Side-chain replacements in a minibinder against a nuclear transport factor 2 family protein

The starting design is a helical minibinder of 94 residues that rests on its target mainly through its third and fourth helices and the loop between them. The target is a nuclear transport factor 2 family protein from the FCB group, and the sequence used may represent one domain of it. All structures and effects on binding described here come from a structure prediction model, and none has been measured in the laboratory.

Target sequence: MKKHQVIREYYRCYKEADKETLRDILTTDFQHKSEFTIYSNRDEMIEEIWPHVGKSWAENLQIFGTHPEYMVRYKVVGGDRPPRNMAEYIRFEADKIAEIEVFVGRELE

Starting design: MSEEAARILRELLRLLREYERNAERVVDDYDGFLREFRRRFRRLRRYIPVRFHGFFAFELAFFSAPRAEREEIVRAFLRRLRRQVLAAYRAARR

Predicted structure:
């Protein structure tokens, strides 16, 4: 599967609450980093967030870079919050996502 | 070094306790809460490499919930965050 397709699947999994596919495209020791939070284990992150997925999603996803490191930008929408610009760093190990670091942009409107 | 981090962590503990007692302030002005937390977090990171669990899950829950449920979601999150800040404070004192 092309790496761009894996990245698009990552965001689809949050939108459609596809837990099994999300687990399959991430390494076991997947690192998810944001301004205040880090997860260092795929399954720990998934179990914590899962009751709440499917209520917001990425729109206008753009993917830049080449294996093994990518940047994405998108607009997160859904819920009661105004849309917000997002940028994320994505690093692969082989065919799976090993690291994402989240950078939150300013609110739109 | 350790002393400055401990002082900032005490400030965070006081801040989080105040917001827990007045959770409507977080519901009514989330960006204000974030600004106050971020300001202290950035100072803290100059001294120790700390990060906390729960923000991702909290924001998903908070923004998807009806307004009536949000104060309890905030209180639950702040209790969890405060426990982590307290653990960091104790580690900094060792």
């Amino acid at each position: 599967m092309k790496k761009h397709q894996v990245i698009r699947e990552y965001y689809r999994c949050y939108k459609e609450a596809d837990k099994e596919t999300l687990r399959d495209i991430l390494t076991t020791d997947f690192q998810h980093k944001s301004e205040f939070t880090i997860y260092s284990n795929r399954d720990e992150m998934i179990e914590e967030i899962w009751p709440h997925v499917g209520k917001s999603w990425a729109e206008n996803l753009q993917i830049f870079g080449t294996h093994p490191e990518y940047m994405v930008r998108y607009k997160v929408v859904g819920g009661d919050r105004p849309p917000r610009n997002m940028a994320e760093y994505i690093r692969f190990e082989a065919d799976k996502i090993a690291e994402i670091e989240v950078f939150v942009g300013r609110e739109l409107e | 070094m350790s002393e400055e981090a401990a002082r900032i962590l005490r400030e965070l503990l006081r801040l989080l306790r105040e917001y827990e007692r007045n959770a409507e302030r977080v519901v009514d002005d989330y960006d204000g809460f974030l600004r106050e937390f971020r300001r202290r977090f950035r100072r803290l990171r100059r001294y120790i490499p700390v990060r906390f669990h729960g923000f991702f899950a909290f924001e998903l829950a908070f923004f998807s919930a009806p307004r009536a449920e949000r104060e309890e979601i905030v209180r639950a999150f702040l209790r969890r965050l405060r426990r982590q800040v307290l653990a960091a404070y104790r580690a900094a004192r060792r």

Binder residues Phe37, Arg38, Phe41, Arg51 and Phe55 surround target Phe36, which lies in a loop. On the fourth helix of the binder, Phe56 lies against target Tyr14, His32, Tyr39, Met45 and Ile49, while Leu60 meets target Ile49 and His52. Salt bridges join the binder to target Glu35, Glu48, Asp80 and Arg81. Each design below is made from, and compared with, the best design so far.

R38N, in the third helix, is predicted to impair binding. Binder Arg38 lies against target Glu35 and Phe36 and forms a salt bridge with the glutamate. With asparagine, the model cannot place the binder reliably, so the new contacts are unknown. A short, neutral side chain presumably supplies neither the reach nor the charge that this site favors.

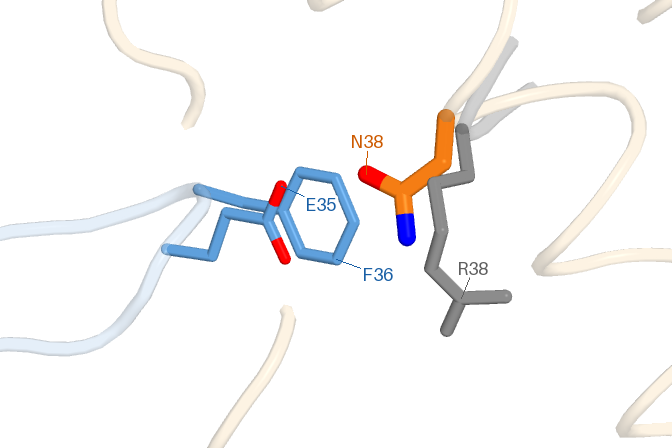
Close-up of R38N near target Glu35 and Phe36, with the old side chain in gray, the new one in orange and target residues in blue. Each close-up shows one of several predicted models, with close polar atoms joined by dashes; the text goes by what most predictions agree on, which may be fewer bonds.

F55W, in the fourth helix, leaves predicted binding essentially unchanged. Binder Phe55 contacts target Phe36, and tryptophan keeps that contact while extending to target Thr37. There appears to be room for the larger ring but little to gain from it, and phenylalanine stays.

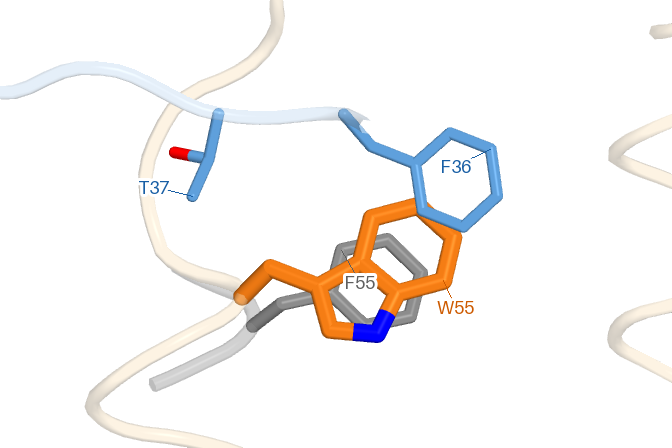
Close-up of F55W with target Phe36 and Thr37.

The design carrying D31N/R45F is predicted to bind worse. Before these third-helix replacements, binder Asp31 sits near the like charge of target Glu107, and binder Arg45 only grazes target Glu35. Removing a repulsion might seem helpful, but the new design has no dependable modelled placement, and the loss cannot be assigned to either replacement.

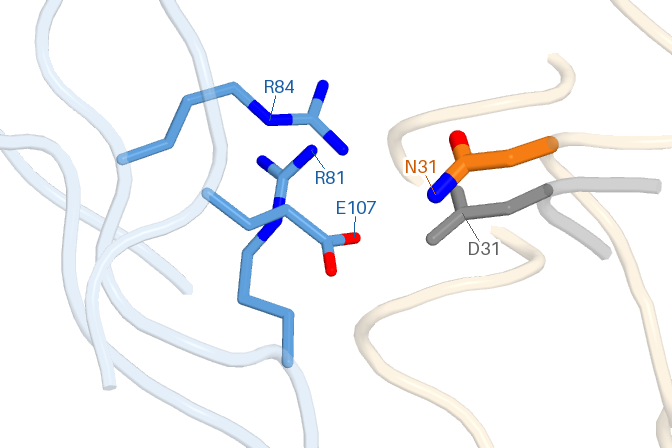
Close-up of D31N with target Arg81, Arg84 and Glu107.

L34I, also in the third helix, is predicted to improve binding greatly. Binder Leu34 hardly reaches target Phe36, whereas isoleucine rests firmly against it, and binder His53 gains a hydrogen bond to target Thr37. The two side chains are equal in size and similarly hydrophobic, so the gain probably reflects shape, with branching nearer the backbone giving a closer fit to the ring. This becomes the best design so far.

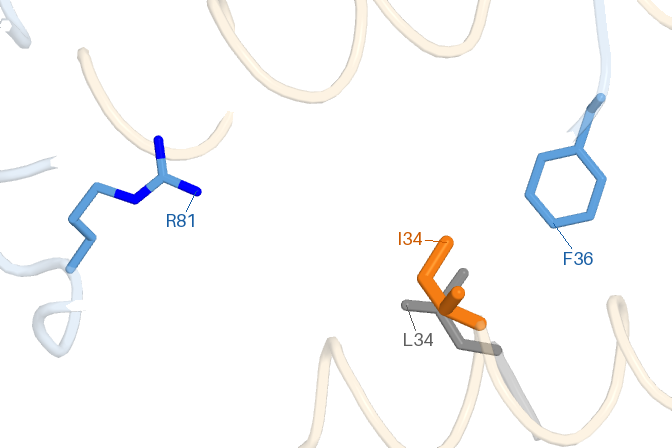
Close-up of L34I with target Phe36 and Arg81.

With F41H, further along the same helix, the design is predicted to bind much worse. Histidine contacts target Phe36 as phenylalanine does, but other interactions disappear: the hydrogen bond from binder His53 to target Thr37, the contact of binder Phe56 with target Met45, and the salt bridge from binder Glu59 to target Arg81. These losses suggest a shift in how the binder sits, although the local contact does not explain why histidine would cause one.

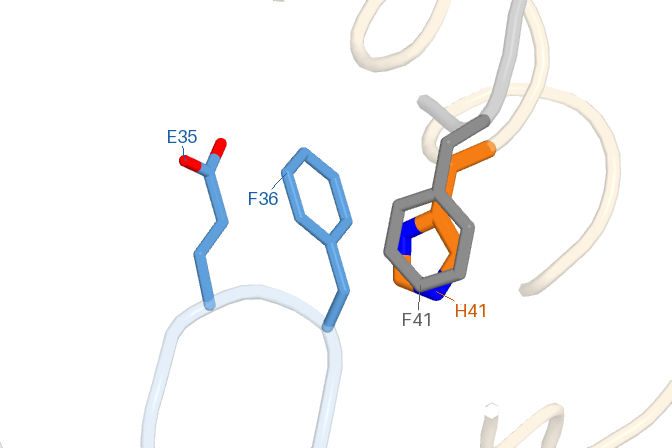
Close-up of F41H with target Glu35 and Phe36.

S64G, at the far end of the fourth helix, is predicted to improve binding. Binder Ser64 leans on target Lys55, while glycine instead makes a backbone-to-backbone hydrogen bond with target Gly79. Having no side chain, glycine may let the main chain approach this target loop more closely. It is carried forward along with Ile34.

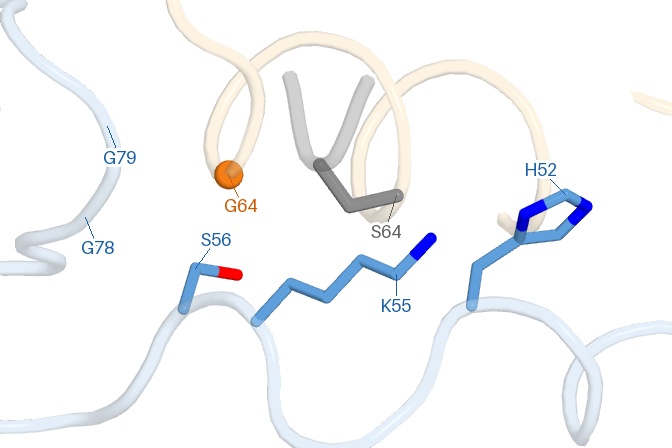
Close-up of S64G with target His52, Lys55, Ser56, Gly78 and Gly79.

Predicted binding is impaired by F37Y, in the third helix. The ring still meets target Phe36, and binder Arg42 gains a salt bridge with target Glu35. However, the binder's connecting loop loses several ties: Arg51 and His53 let go of target Thr37, and Phe52 loses its backbone hydrogen bond with target Phe36. The added hydroxyl may be hard to accommodate in this hydrophobic cluster, and Phe37 is kept.

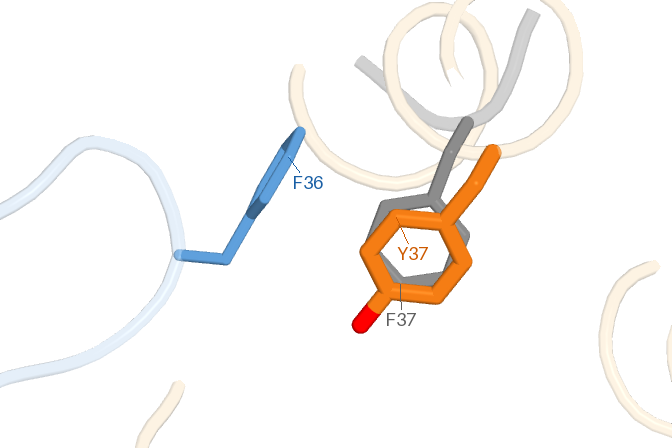
Close-up of F37Y with target Phe36.

The F37M/G64S design is predicted to bind far worse. Methionine maintains the contact with target Phe36, while the restored serine returns to target Lys55 at the expense of the backbone bond to target Gly79. Binder His53 trades its hydrogen bond to target Thr37 for one to the backbone of target Ile38, and binder Arg45 and Phe55 make new contacts with the same loop. Reversing a favorable replacement plausibly accounts for some of the loss, but the share due to methionine is not isolated.

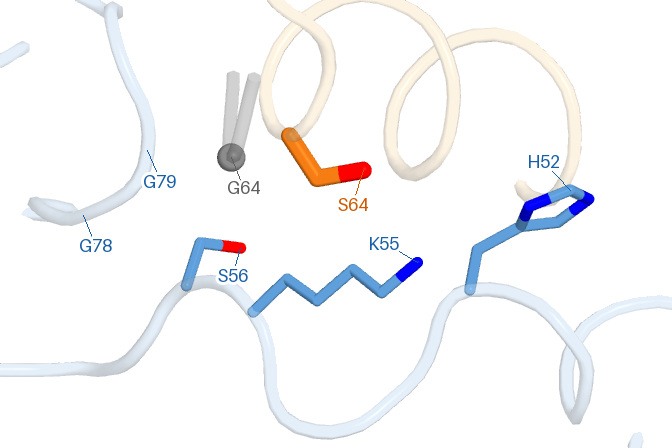
Close-up of G64S with target His52, Lys55, Ser56, Gly78 and Gly79.

F41Y makes no appreciable difference to predicted binding. Tyrosine lies against target Phe36 just as phenylalanine does, and the other contacts hold. A hydroxyl thus seems easier to accommodate at binder position 41 than at position 37, although both touch the same target ring. The replacement is not retained.

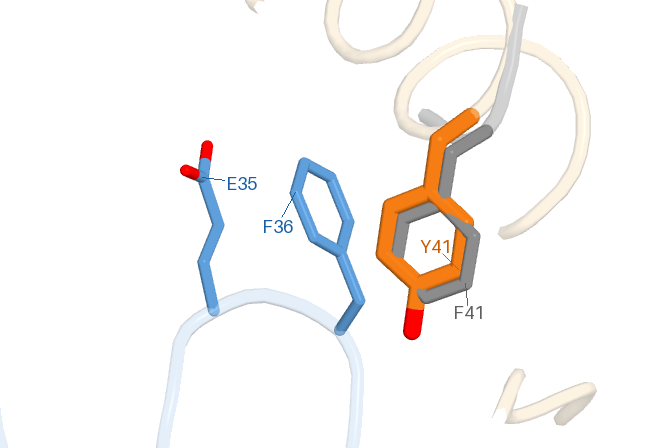
Close-up of F41Y with target Glu35 and Phe36.

A57T, in the fourth helix, is predicted to impair binding severely. In the best design so far, binder Ala57 only brushes target Glu48, Ile49 and His52, and threonine presses against all of them. Binder Phe52 gains a backbone hydrogen bond to target Thr37, but binder Arg51 and His53 lose their contacts with that residue, and binder Phe56 leaves target Tyr14. The branched side chain probably acts as a wedge where the two helices lie close together, so more contact here does not mean a better fit.

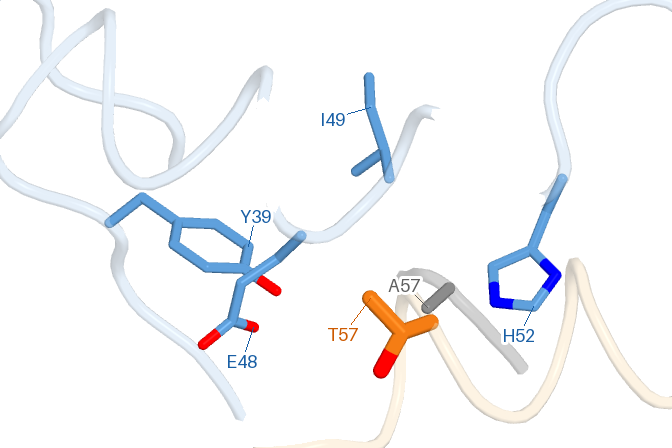
Close-up of A57T with target Tyr39, Glu48, Ile49 and His52.

With F52L, in the connecting loop, the design is predicted to bind about as well as before. Binder Phe52 makes a backbone hydrogen bond with target Phe36, whereas leucine lies against that residue and bonds through its backbone to target Thr37. Binder Asp31 and Phe55 gain hydrogen bonds, while binder Ile34, Arg51 and His53 lose contacts with the target loop. These changes seem to cancel, and Phe52 remains.

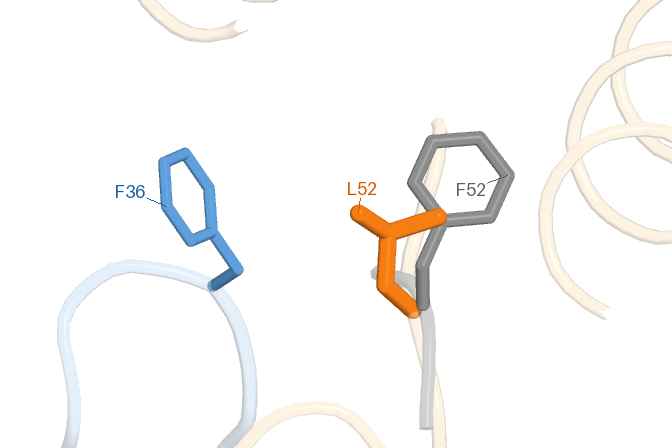
Close-up of F52L with target Phe36.

F63V, in the fourth helix, is neutral for predicted binding. Binder Phe63 lies against target Arg81 and Arg84. The smaller valine instead meets target Ser56 and Gly78 and forms a backbone hydrogen bond with target Gly79, while binder Arg51 loses touch with target Thr37. This edge of the site apparently accepts either arrangement, and the best design so far is unchanged.

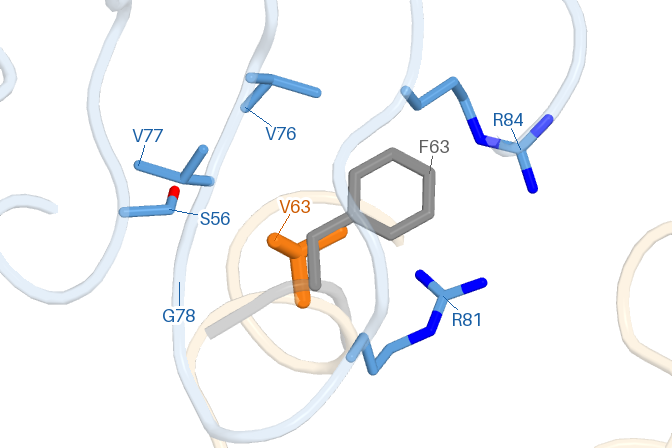
Close-up of F63V with target Ser56, Val76, Val77, Gly78, Arg81 and Arg84.

The pair R51Y/P66K is predicted to improve binding. Binder Arg51 contacts target Thr37 and Ile38, and tyrosine adds target Phe36 to these. At binder position 66, also in a loop, proline and lysine both merely skim target Asp80. The backbones of binder Phe52 and Phe55 gain hydrogen bonds to target Thr37, while binder His53 loses its bond there and binder Phe56 withdraws from target Tyr14 and Met45. An aromatic ring beside target Phe36 is an attractive explanation, but neither replacement is tested alone. Both are carried forward.

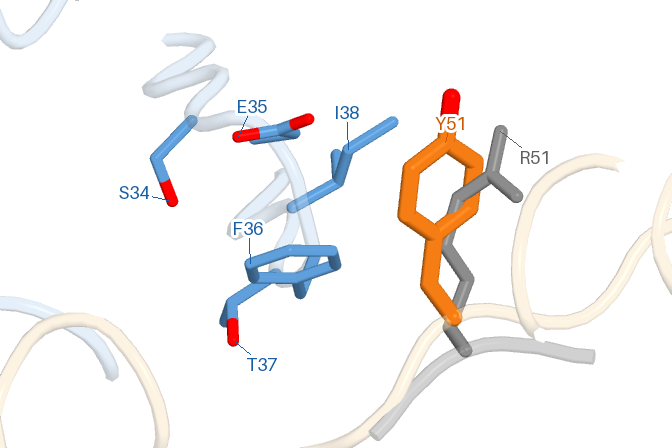
Close-up of R51Y with target Ser34, Glu35, Phe36, Thr37 and Ile38.

D31E/F37K is predicted to make binding much worse. By this stage binder Asp31 forms a salt bridge with target Arg84, and binder Phe37 still rests on target Phe36. The model finds no trustworthy arrangement for the altered design. Placing a charge in the hydrophobic cluster is a likely cause, consistent with the other losses involving position 37, but the longer acid at position 31 could also contribute.

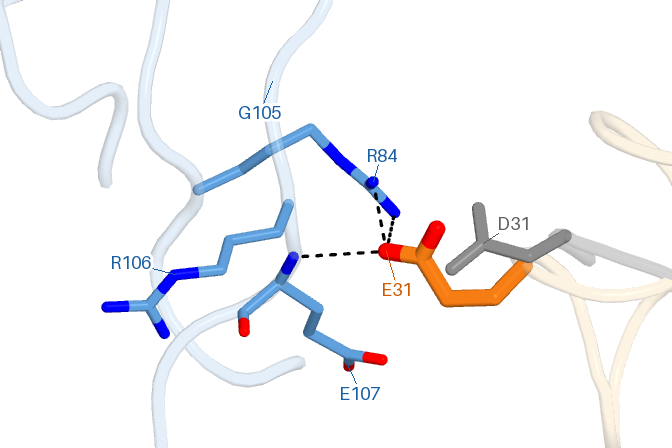
Close-up of D31E with target Arg84, Gly105, Arg106 and Glu107.

F41N has little effect on predicted binding. Asparagine still touches target Phe36, and although binder Arg38 loses contact with that ring, binder Arg45 and Phe56 gain hydrogen bonds to the target loop. Position 41 therefore need not be aromatic or hydrophobic, at least in this later design, and polarity alone cannot explain the result with histidine. Phe41 stays in place.

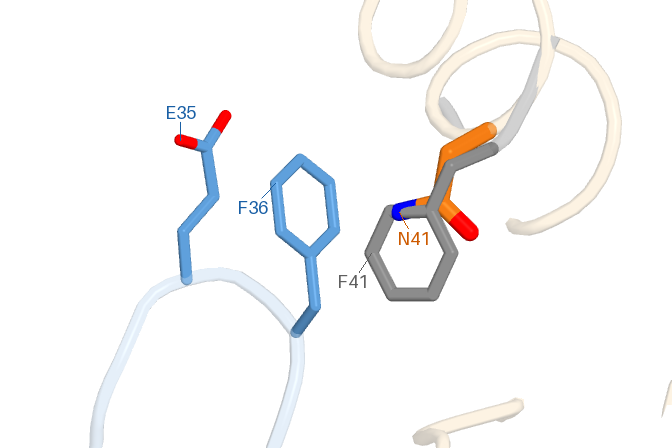
Close-up of F41N with target Glu35 and Phe36.

The design with A88L, in the fifth helix, is predicted to bind better. Neither alanine nor leucine makes a persistent contact with the target, and the change at the interface is a new hydrogen bond from the backbone of binder Phe56 to target Thr37. Leucine might steady the binder's own fold, but the contacts do not establish a cause. This is now the best design so far.

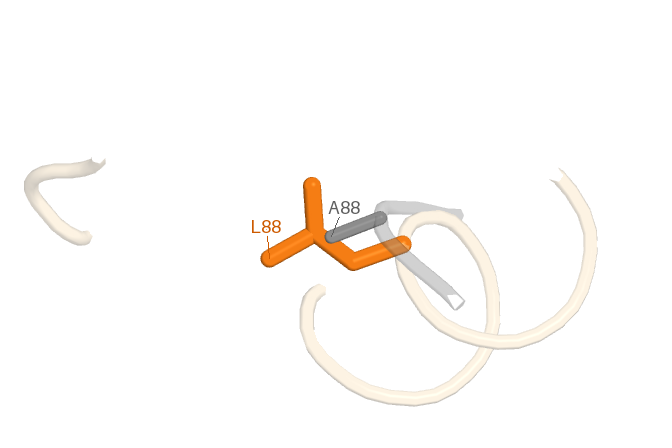
Close-up of A88L, with no target residue near enough to be drawn.

Predicted binding stays about level with R42Q, in the third helix. Binder Arg42 forms a salt bridge with target Glu35 in the starting design but now only just reaches it, and glutamine has no lasting target contact. Unlike the charge at position 38, this one seems dispensable. The replacement is not adopted.

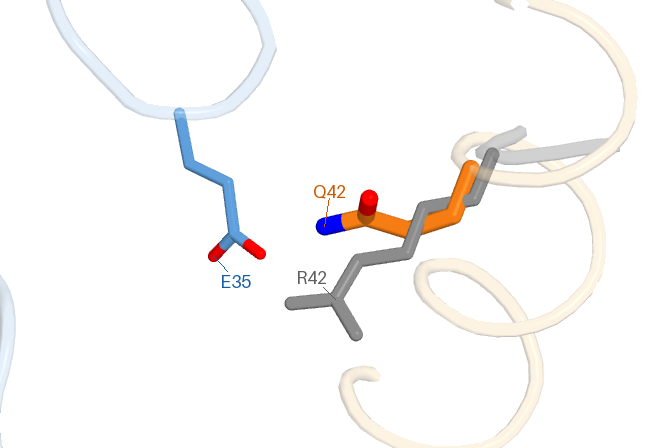
Close-up of R42Q with target Glu35.

I48L, in the connecting loop, produces no clear change in predicted binding. Neither side chain engages the target consistently, which probably explains why a difference in branching matters so much less here than at binder position 34. Ile48 is retained.

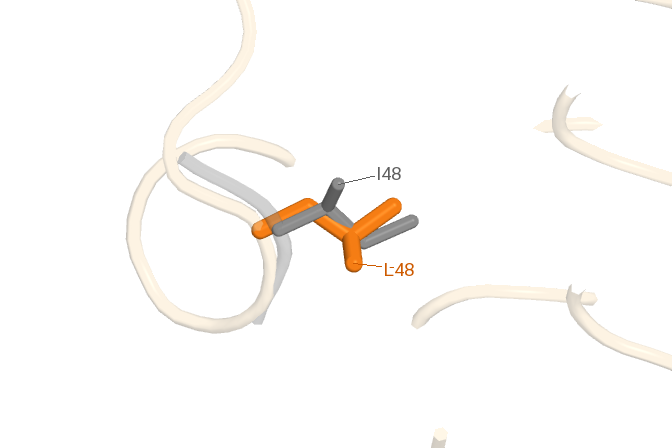
Close-up of I48L, with no target residue near enough to be drawn.

G64S on its own is predicted to impair binding. In the best design so far, binder Gly64 lies lightly against target Lys55, Ser56, Gly78 and Gly79. Serine contacts target Lys55 and hydrogen bonds to target Ser56, and binder Leu60 and Phe63 gain contacts with target His52 and Val104, respectively, but binder Tyr30 comes away from target Arg84. Glycine is thus favored even without its earlier backbone bond, perhaps because a side chain here alters the seating of the helix.

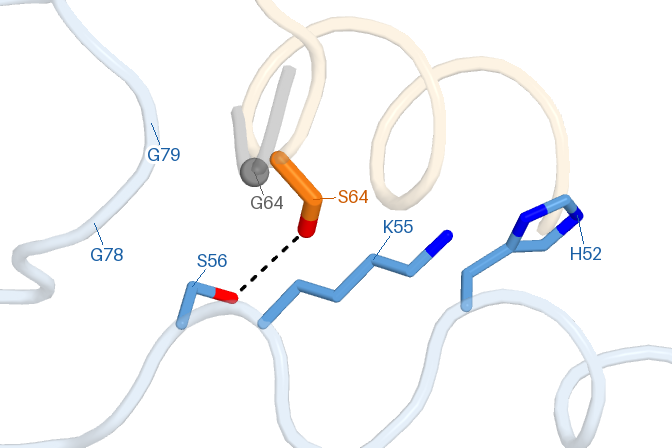
Close-up of G64S with target His52, Lys55, Ser56, Gly78 and Gly79.

The best design overall carries L34I/R51Y/S64G/P66K/A88L. It is predicted to bind far better than the starting design, and its interface is modelled with confidence.

Final design: MSEEAARILRELLRLLREYERNAERVVDDYDGFIREFRRRFRRLRRYIPVYFHGFFAFELAFFGAKRAEREEIVRAFLRRLRRQVLALYRAARR

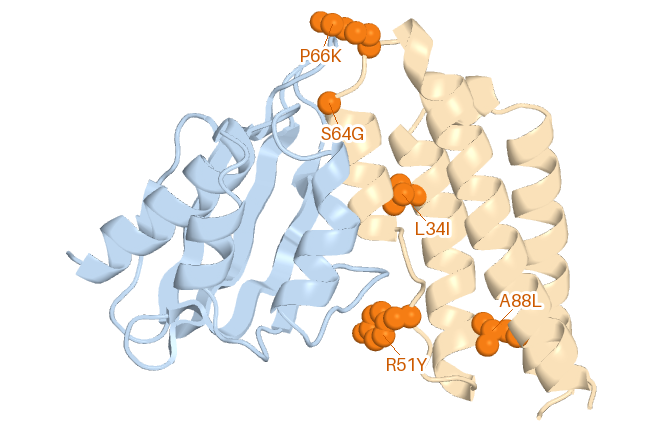
The final complex, with the target in pale blue, the binder in pale orange and the side chains that differ from the start as orange spheres.

The predictions favor a binder that closely surrounds target Phe36, with isoleucine at binder position 34, phenylalanine at 37 and arginine at 38, which also pairs with target Glu35. Tyrosine at 51 joins this cluster, although its benefit is seen only together with Lys66. Binder positions 41, 52 and 55 are more permissive, accepting tyrosine or asparagine, leucine, and tryptophan, respectively. Backbone hydrogen bonds from binder residues 52, 55 and 56 to target Thr37 accompany the side-chain contacts.

Along the fourth helix, the favored design sets hydrophobic Phe56 and Leu60 against target Ile49 and keeps positions 57 and 64 small, as alanine and glycine. At the margins, binder Asp31, Arg70 and Arg80 pair with target Arg84, Asp80 and Glu48, respectively, though none is tested alone, and leucine is preferred at binder position 88, away from the interface. The predictions argue against asparagine at 38, histidine at 41, threonine at 57, serine at 64 and tyrosine at 37, and less directly against methionine or lysine at 37.